# Minibinder design against a Lactobacillaceae nitroreductase

Target nitroreductase sequence: MDLYRNQQIRQQLGYDDGRLHTTDIFFQALEDTVLAVQNFVTAAESLGLGAVILGSINDDPEALLAALDLPKMTLPLLGVQVGVPDQAPQLKPRLPLEQVAFENDYPQDFEVASLKDYDQVVQTYYDLRDTSRRIDSFTKQITGAKLNTKRIDRDKLAQVIQRQGLALDWQPKKG

Starting binder sequence: RILFRQVVRRGGSIIEIIVEDDDDDDDDDAYLIIRRYSPDGTPTHTFRTPVPAAAPSAVVLVFFQ

Predicted complex (target, then binder):
Amino acid sequence: MDLYRNQQIRQQLGYDDGRLHTTDIFFQALEDTVLAVQNFVTAAESLGLGAVILGSINDDPEALLAALDLPKMTLPLLGVQVGVPDQAPQLKPRLPLEQVAFENDYPQDFEVASLKDYDQVVQTYYDLRDTSRRIDSFTKQITGAKLNTKRIDRDKLAQVIQRQGLALDWQPKKG
Amino acid sequence: RILFRQVVRRGGSIIEIIVEDDDDDDDDDAYLIIRRYSPDGTPTHTFRTPVPAAAPSAVVLVFFQ
Repeated sequence: MDLYRNQQIRQQLGYDDGRLHTTDIFFQALEDTVLAVQNFVTAAESLGLGAVILGSINDDPEALLAALDLPKMTLPLLGVQVGVPDQAPQLKPRLPLEQVAFENDYPQDFEVASLKDYDQVVQTYYDLRDTSRRIDSFTKQITGAKLNTKRIDRDKLAQVIQRQGLALDWQPKKG
Repeated sequence: RILFRQVVRRGGSIIEIIVEDDDDDDDDDAYLIIRRYSPDGTPTHTFRTPVPAAAPSAVVLVFFQ
């Protein structure tokens, strides 16, 4: 879905009812883009290339929009680095199936002790990436500064999305 | 050192996309840098973020549109 192009076409046809500025369309476009990126990565790997998805491009979305000279109704979502691998990349660990898949219910009580083995796998994975820098286990990562509710960057992202004309029916706090 | 560089011309702007290794420390982090220049070569905007230290063959930016 191309919201910038669709807006221009609808405006030229005299049909602009604000539908493209809704939260519903924002999430549909987001989902389409993420699925397309995963398909691209799968295709690159099928050709023997390595691909790395770059979520950190959202660290400063205003700077990125300005550096790319992007119009309203656009938003950079993901980057991808593609190339011939220098060495076999280690598979990123995932939570075991019993922690992420549930039949007909969602458990309300999770015990930290059930994550002991996964924390060790996560710690080993990140230690192998950089022996000079210690990387936290899963449980330490979810209690760390990355999930600090006082981060100003989260507030900036919501404002940037709406300044781009996206999700305008989303009501921010106090607004 | 530069691991990847591409220049794109858009209208009156020049956009430079770089992956650069940070030689200042031992963590081997690289950085994605996107710089916009006016037609006279004056830098106008810069974006910078850490990325894995690898020499890519391409950098693809995917836009939510």

All structures and binding effects described here were predicted by computation, not measured.

## Mutant 1

With H45W, V59I and V60Y in the binder, computed binding went down. W45 kept the histidine's packing on target A66 and A67. In strand 5, I59 settled against target Q81, while Y60 kept a backbone hydrogen bond to target V80 and added packing on F40 and V82. These contacts did not explain the decline, and the starting design was kept.

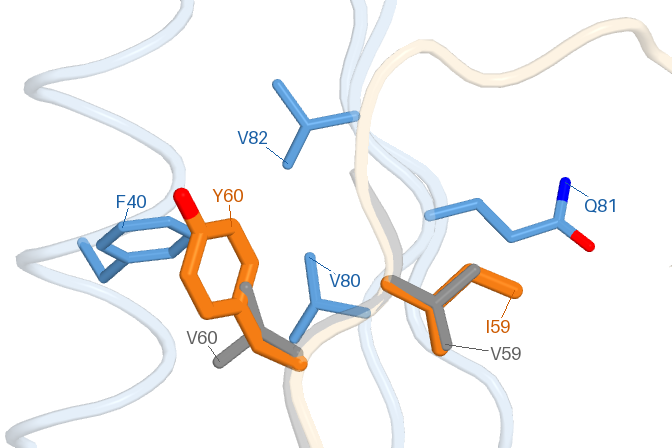
V60Y and V59I near target F40, V80, Q81 and V82, with old side chains gray, new ones orange and target residues blue. Throughout, dashed lines are the polar contacts of just the one model drawn; the text counts only contacts that most of the models share.

## Mutant 2

P52H, V62G and F63R were predicted to impair binding. The binder shifted, and none of the new residues held a steady contact. Strand 5 lost V62's packing on target V37 and backbone bond to L78, along with F63's packing on target L68 and L70. Glycine and charged arginine were probably poor substitutes on this nonpolar surface.

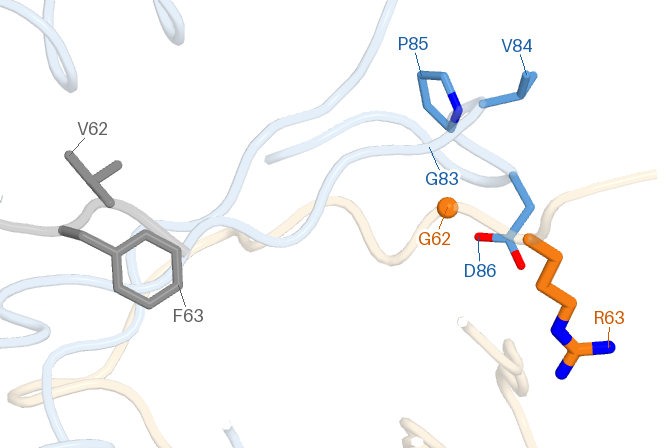
F63R and V62G near target G83, V84, P85 and D86, with the old binder laid onto the new pose.

## Mutant 3

Combining R10H, L32V, F47K and V51P sent computed binding sharply down, leaving no reliable pose. R10 had hydrogen-bonded to the backbone of target L68 and D69, and F47 had rested on target I57, D60, A63 and L64. Lysine may have suited that largely nonpolar patch badly, and proline may have distorted strand 4.

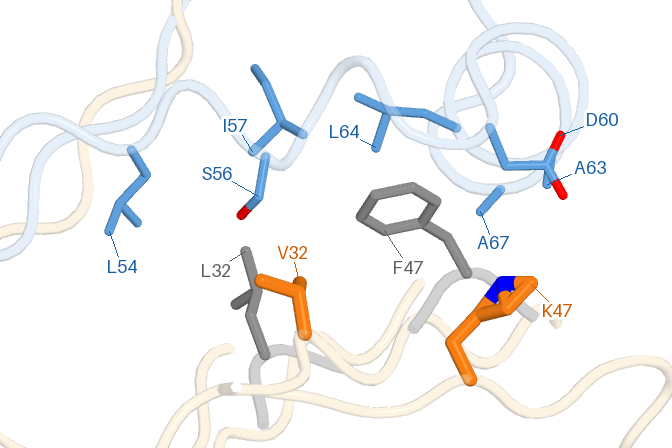
F47K and L32V on the earlier pose, near target L54, I57, D60, A63 and L64.

## Mutant 4

The mutant carrying L32M, V51T, P52Y and V60I came out behind in the prediction. T51 kept its packing on target L54 and added a hydrogen bond to Q81, and Y52 reached target V52 and R129. However, position 60 lost its backbone bond to target V80, so poorer strand pairing may have outweighed the gains.

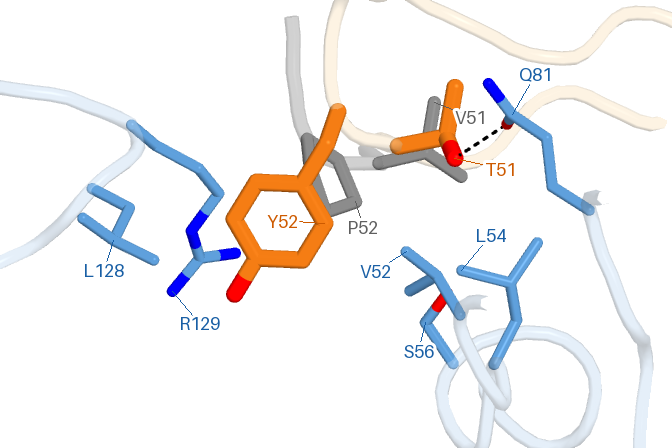
P52Y and V51T near target V52, L54, Q81 and R129.

## Mutant 5

I34E, V59D and V62I were predicted to be strongly deleterious, and the binder could not be placed with confidence. I34, in strand 3, had packed on target A67 and L68. Burying a carboxylate there would be costly, which made I34E a plausible cause, though aspartate could also have weakened strand 5.

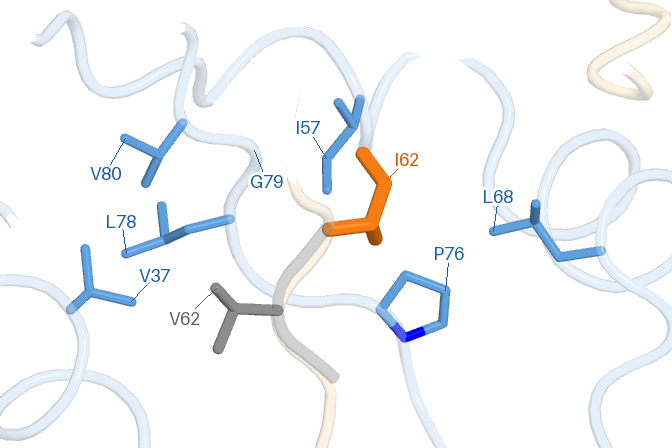
V62I near target V37, I57, L78 and V80.

## Mutant 6

Computed binding fell steeply with I15D, V51D, V60S and Q65Y, and no dependable complex emerged. Binder I15 and V51 had packed on target L68 and L54, respectively. Aspartate at both sites probably set charges against leucines, with no partner to compensate for the water they would lose.

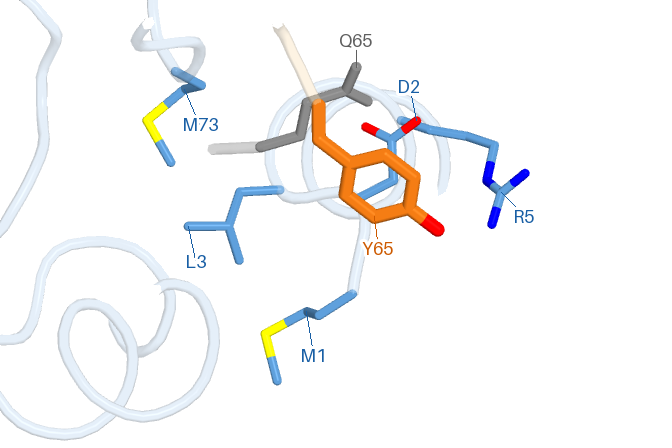
Q65Y on the earlier pose, near target M1, D2, L3 and R5.

## Mutant 7

P56K, S57N, F64V and Q65N were predicted to be neutral. The loop replacements only brushed the target, but the binder's tail rearranged. Position 64 moved from target L77 to T74 and L75. Position 65 traded a backbone bond with target D2 for bonds to the L75 backbone and packing on A29 and L77. The starting design remained the best so far.

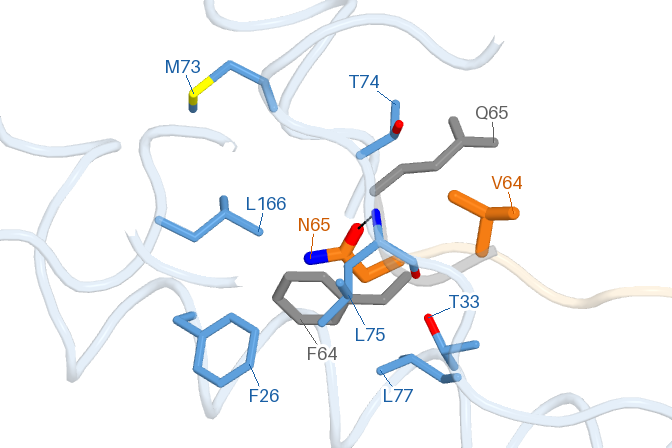
Q65N and F64V near target T74, L75 and L77.

## Mutant 8

The prediction put D29L, R36G, A54M and Q65Y behind the starting design. Glycine gave up R36's salt bridge to target D69, hydrogen bond to the A66 backbone and most of its packing. The salt bridge from binder D29 to target R133 and the tail's bond to target D2 also disappeared. M54's new packing on target Q81 apparently could not compensate.

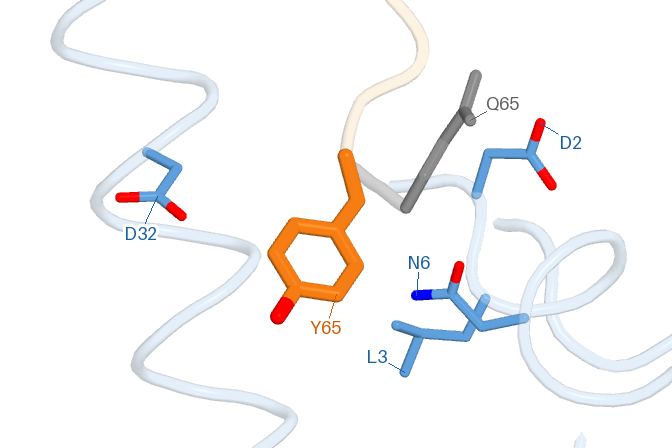
Q65Y near target D2, L3, N6 and D32, with the old binder laid onto the new pose.

## Mutant 9

D27Q, I34W, T46L and P56T were predicted to impair binding severely, with no credible pose remaining. Glutamine removed the charge that had paired binder D27 with target R133. Tryptophan may also have been too large for the space I34 filled against target A67 and L68.

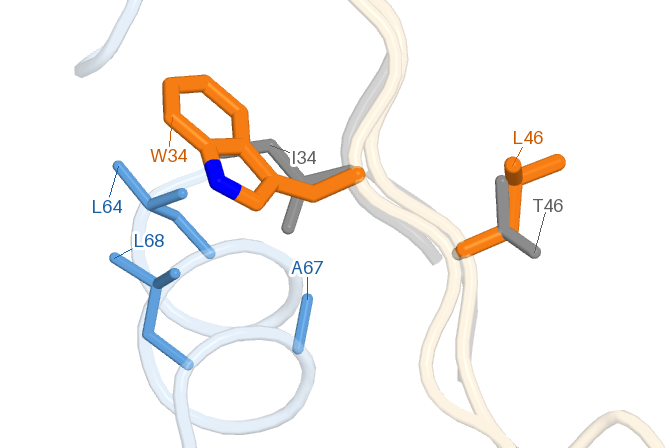
I34W and T46L near target L64, A67 and L68.

## Mutant 10

I34V, T46Y, V59A and V60I left computed binding essentially unchanged. V34 still packed on target A67 and L68, suggesting that a smaller branched side chain sufficed. Position 60 lost its backbone bond to target V80 and packed on Q81, while A59 gained a backbone bond to target V82. These replacements were not kept.

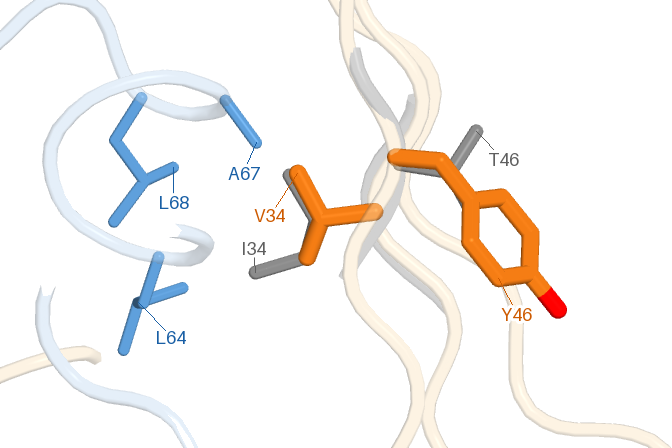
I34V and T46Y near target L64, A67 and L68.

## Mutant 11

With V62I, F64V and Q65L, computed binding went up. Position 62 moved from target V37 and L78 to I57, and V64 left target L77 for L70, T74, L75 and P76. L65 exchanged the bond to target D2 for a backbone bond to L75 and nestled among F26, A29, L30, L75, L77 and L166.

Strand 5 appeared to slide by one residue, with binder L61 now pairing with target V80. Better nonpolar burial plausibly helped, though no replacement was tested alone. This became the best design so far.

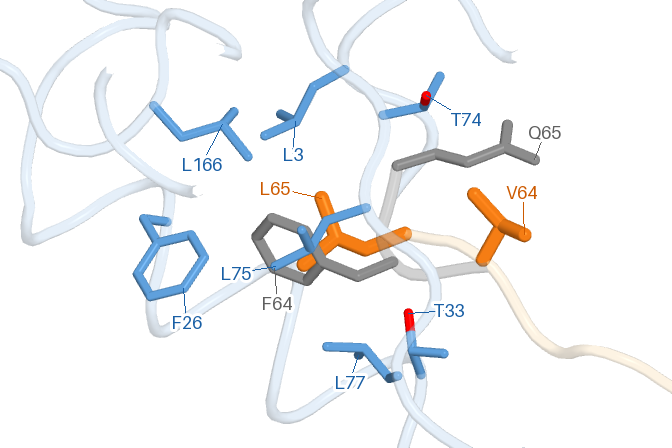
Q65L and F64V near target F26, T74, L75, L77 and L166.

## Mutant 12

Adding P50L, A54V and A58M was predicted to be neutral. L50 retained the hydrogen bond from its backbone to target S56, and V54 only grazed the target. M58 gained a backbone bond to target V82 and packing on G83, without evident benefit. Mutant 11 stayed in place.

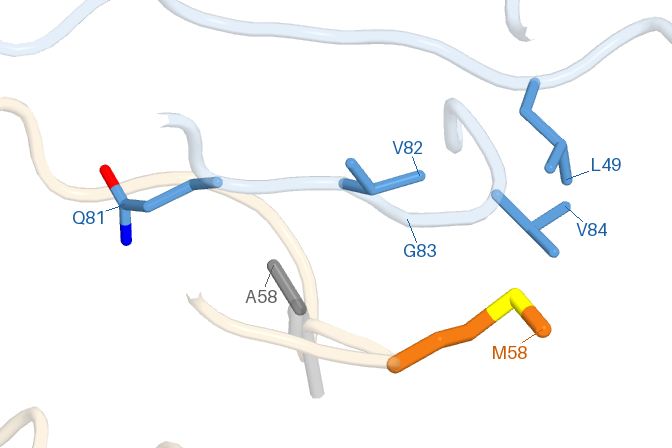
A58M near target Q81, V82, G83 and V84.

## Mutant 13

R10S, L32F, F47M and L61I came out far behind in the prediction and gave no trustworthy pose. Serine was probably too short to reproduce R10's bond to the backbone of target D69. Flexible methionine may also have covered target I57, A63 and L64 less well than the ring of F47.

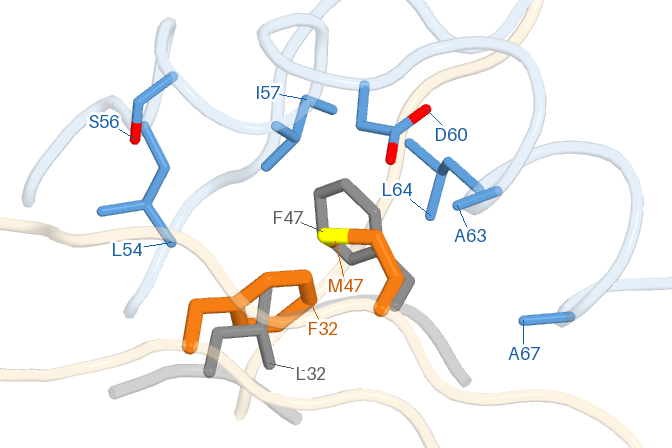
F47M and L32F near target I57, D60, A63 and L64.

## Mutant 14

For R36E, P50G, L61I and I62K, computed binding dropped heavily and the binder's placement became uncertain. Glutamate reversed the charge that had paired with target D69, likely turning attraction into repulsion. Lysine put another charge where I62 had packed on nonpolar target I57.

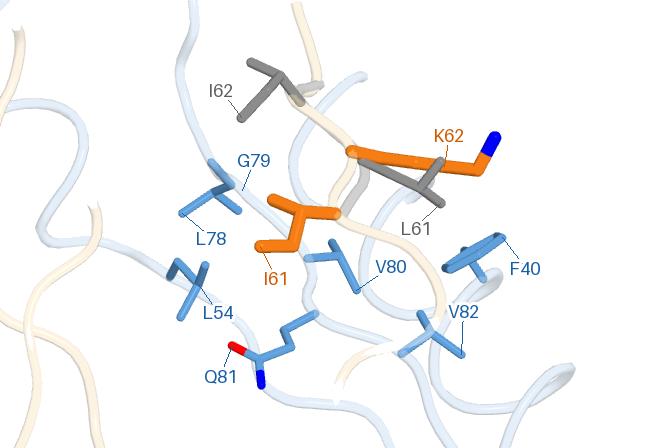
L61I and I62K near target F40, L54, L78 and V80.

## Mutant 15

D26N, I34N, I62E and L65Y were predicted to be highly deleterious, and no convincing pose was found. Polar side chains replaced the isoleucines that had touched target A67, L68 and I57, probably weakening that packing. Tyrosine may also have crowded the pocket L65 had occupied.

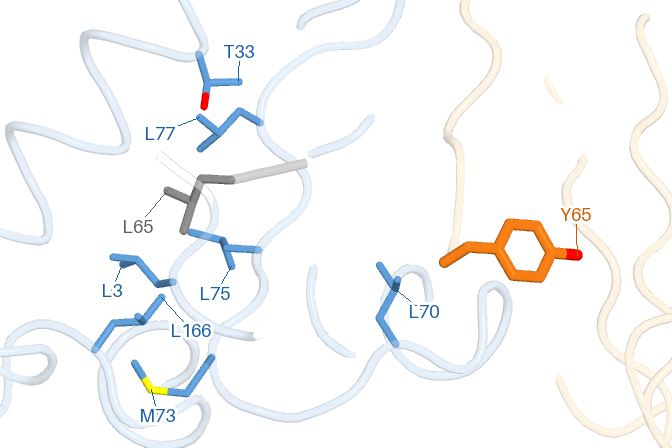
L65Y on the earlier pose, near target L3, T33, L75, L77 and L166.

## Mutant 16

Computed binding held about level with D21K, V59M and L65N. K21 made no lasting contact, and M59 kept the backbone bond to target V82. N65 lost target F26, L30 and L166 but retained packing on A29, L75 and L77 and the backbone bond to L75. Leucine thus seemed dispensable, although new loop contacts with target G50, V52 and Q81 may have compensated. Mutant 11 remained the best design so far.

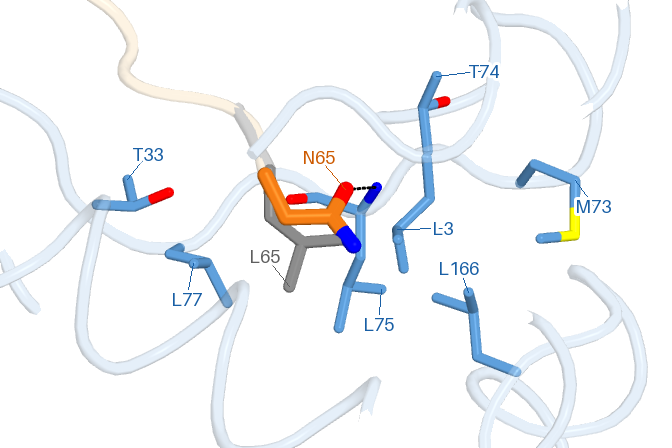
L65N near target T74, L75, L77 and L166.

## Mutant 17

I15R, R36K, A58I and L61Q were predicted to impair binding greatly. R15 gained a salt bridge to target D69 and bonds to the A67 and L68 backbone. K36 kept its salt bridge but lost target A66 and A67, and binder R10 lost its bond to target D69. Q61 gave up packing on target F40 and pairing with V80 for a hydrogen bond to Q81, and binder I62 left target I57. The new polar contacts apparently could not replace the lost ones.

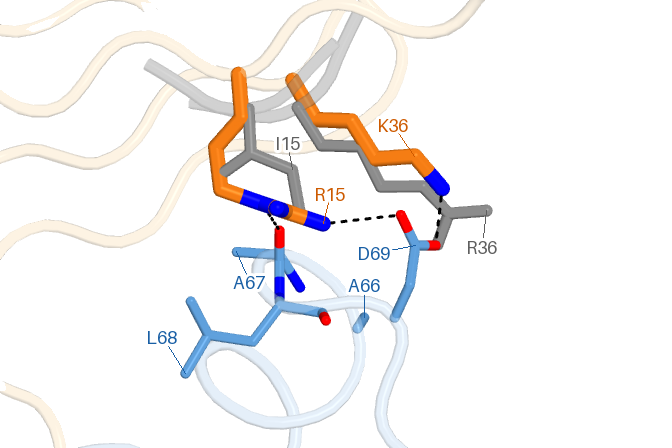
R36K and I15R near target A66, A67, L68 and D69.

## Mutant 18

Together, P50I, A54T, S57D and L61F were predicted to improve binding. F61 kept the backbone bond to target V80 and extended its packing from F40 to V82, a nonpolar patch suited to an aromatic ring. T54 gained packing on target Q81, I50 preserved the bond to target S56, and D57 made no steady contact. The added packing at positions 54 and 61 may have supplied the gain. All four replacements were carried forward.

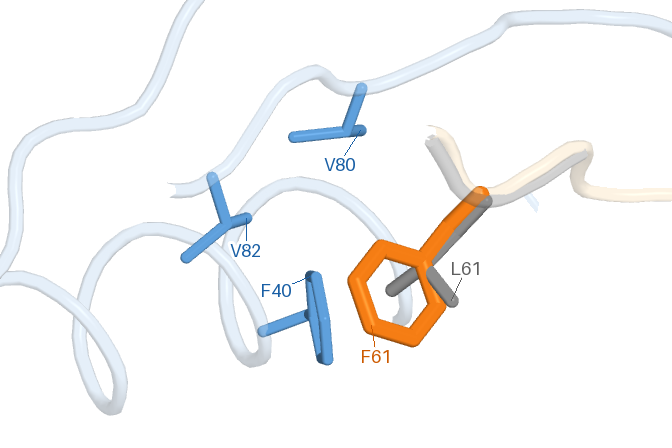
L61F near target F40, V80 and V82.

## Mutant 19

R10K, S13G, I34F and V51N drove computed binding far down, with no well-defined pose. Lysine kept R10's charge but lacked the guanidinium group that could bridge the backbone of target L68 and D69. Phenylalanine may have crowded target A67 and L68, while asparagine was probably too polar for V51's place against target L54.

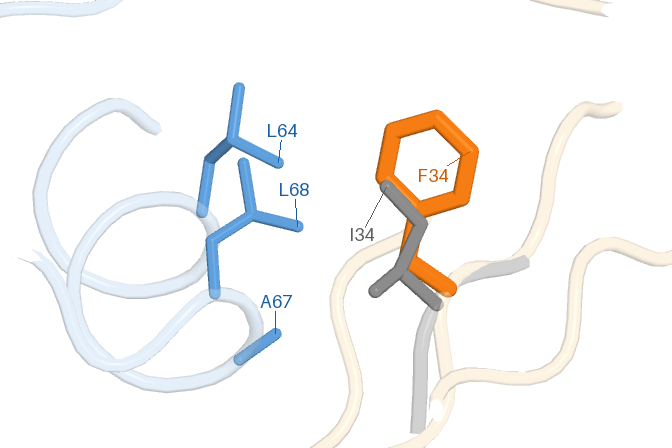
I34F near target L64, A67 and L68.

## Final design

Mutant 18 was the overall best, with a confidently modelled interface and predicted binding far above the start. It carried P50I, A54T, S57D, L61F, V62I, F64V and Q65L.

Final binder sequence: RILFRQVVRRGGSIIEIIVEDDDDDDDDDAYLIIRRYSPDGTPTHTFRTIVPATAPDAVVFIFVL

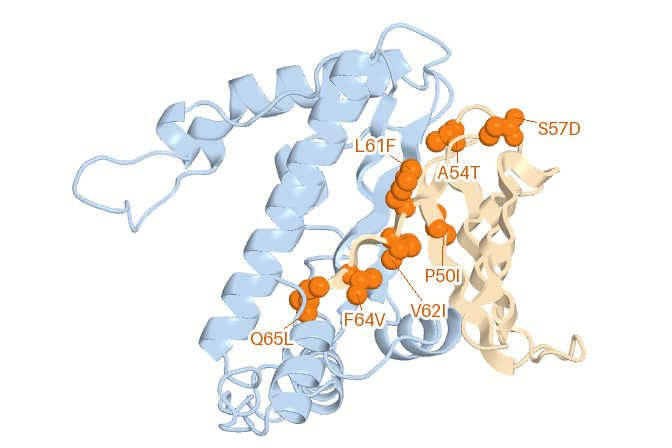
The final complex, with the target pale blue, the binder pale orange and side chains that differ from the start as orange spheres.

## What the target wants from a binder

The predictions favored a nonpolar strand 5 whose backbone paired with target L75, L77, L78, V80 and V82. Binder F61 and F63 supplied aromatic rings against target F40 and its neighbors, I62 met target I57, and V64 lay against target L70 and T74 to P76. L65 filled the pocket around target F26, L30 and L77, though asparagine was tolerated in one combination.

Along the target's helical face, the favored arrangement had F47 on target I57, A63 and L64, I15 on target L68, and a compact isoleucine or valine at position 34. Binder R10 and R36 bonded to the target backbone around A66 to D69, with R36 also forming a salt bridge to D69. Nearby, binder T49 hydrogen-bonded to target S56 and D59, and V51 packed on target L54. Loop positions 54 to 58 were more permissive.

Because replacements always came in groups, the warnings are inferences. The predictions disfavored mutants that replaced R10, R36 or F47, put bulky or polar side chains at position 34, or introduced charge at positions 15, 51, 62 or 63. They favored preserving strand pairing and nonpolar packing over trading them for extra polar contacts.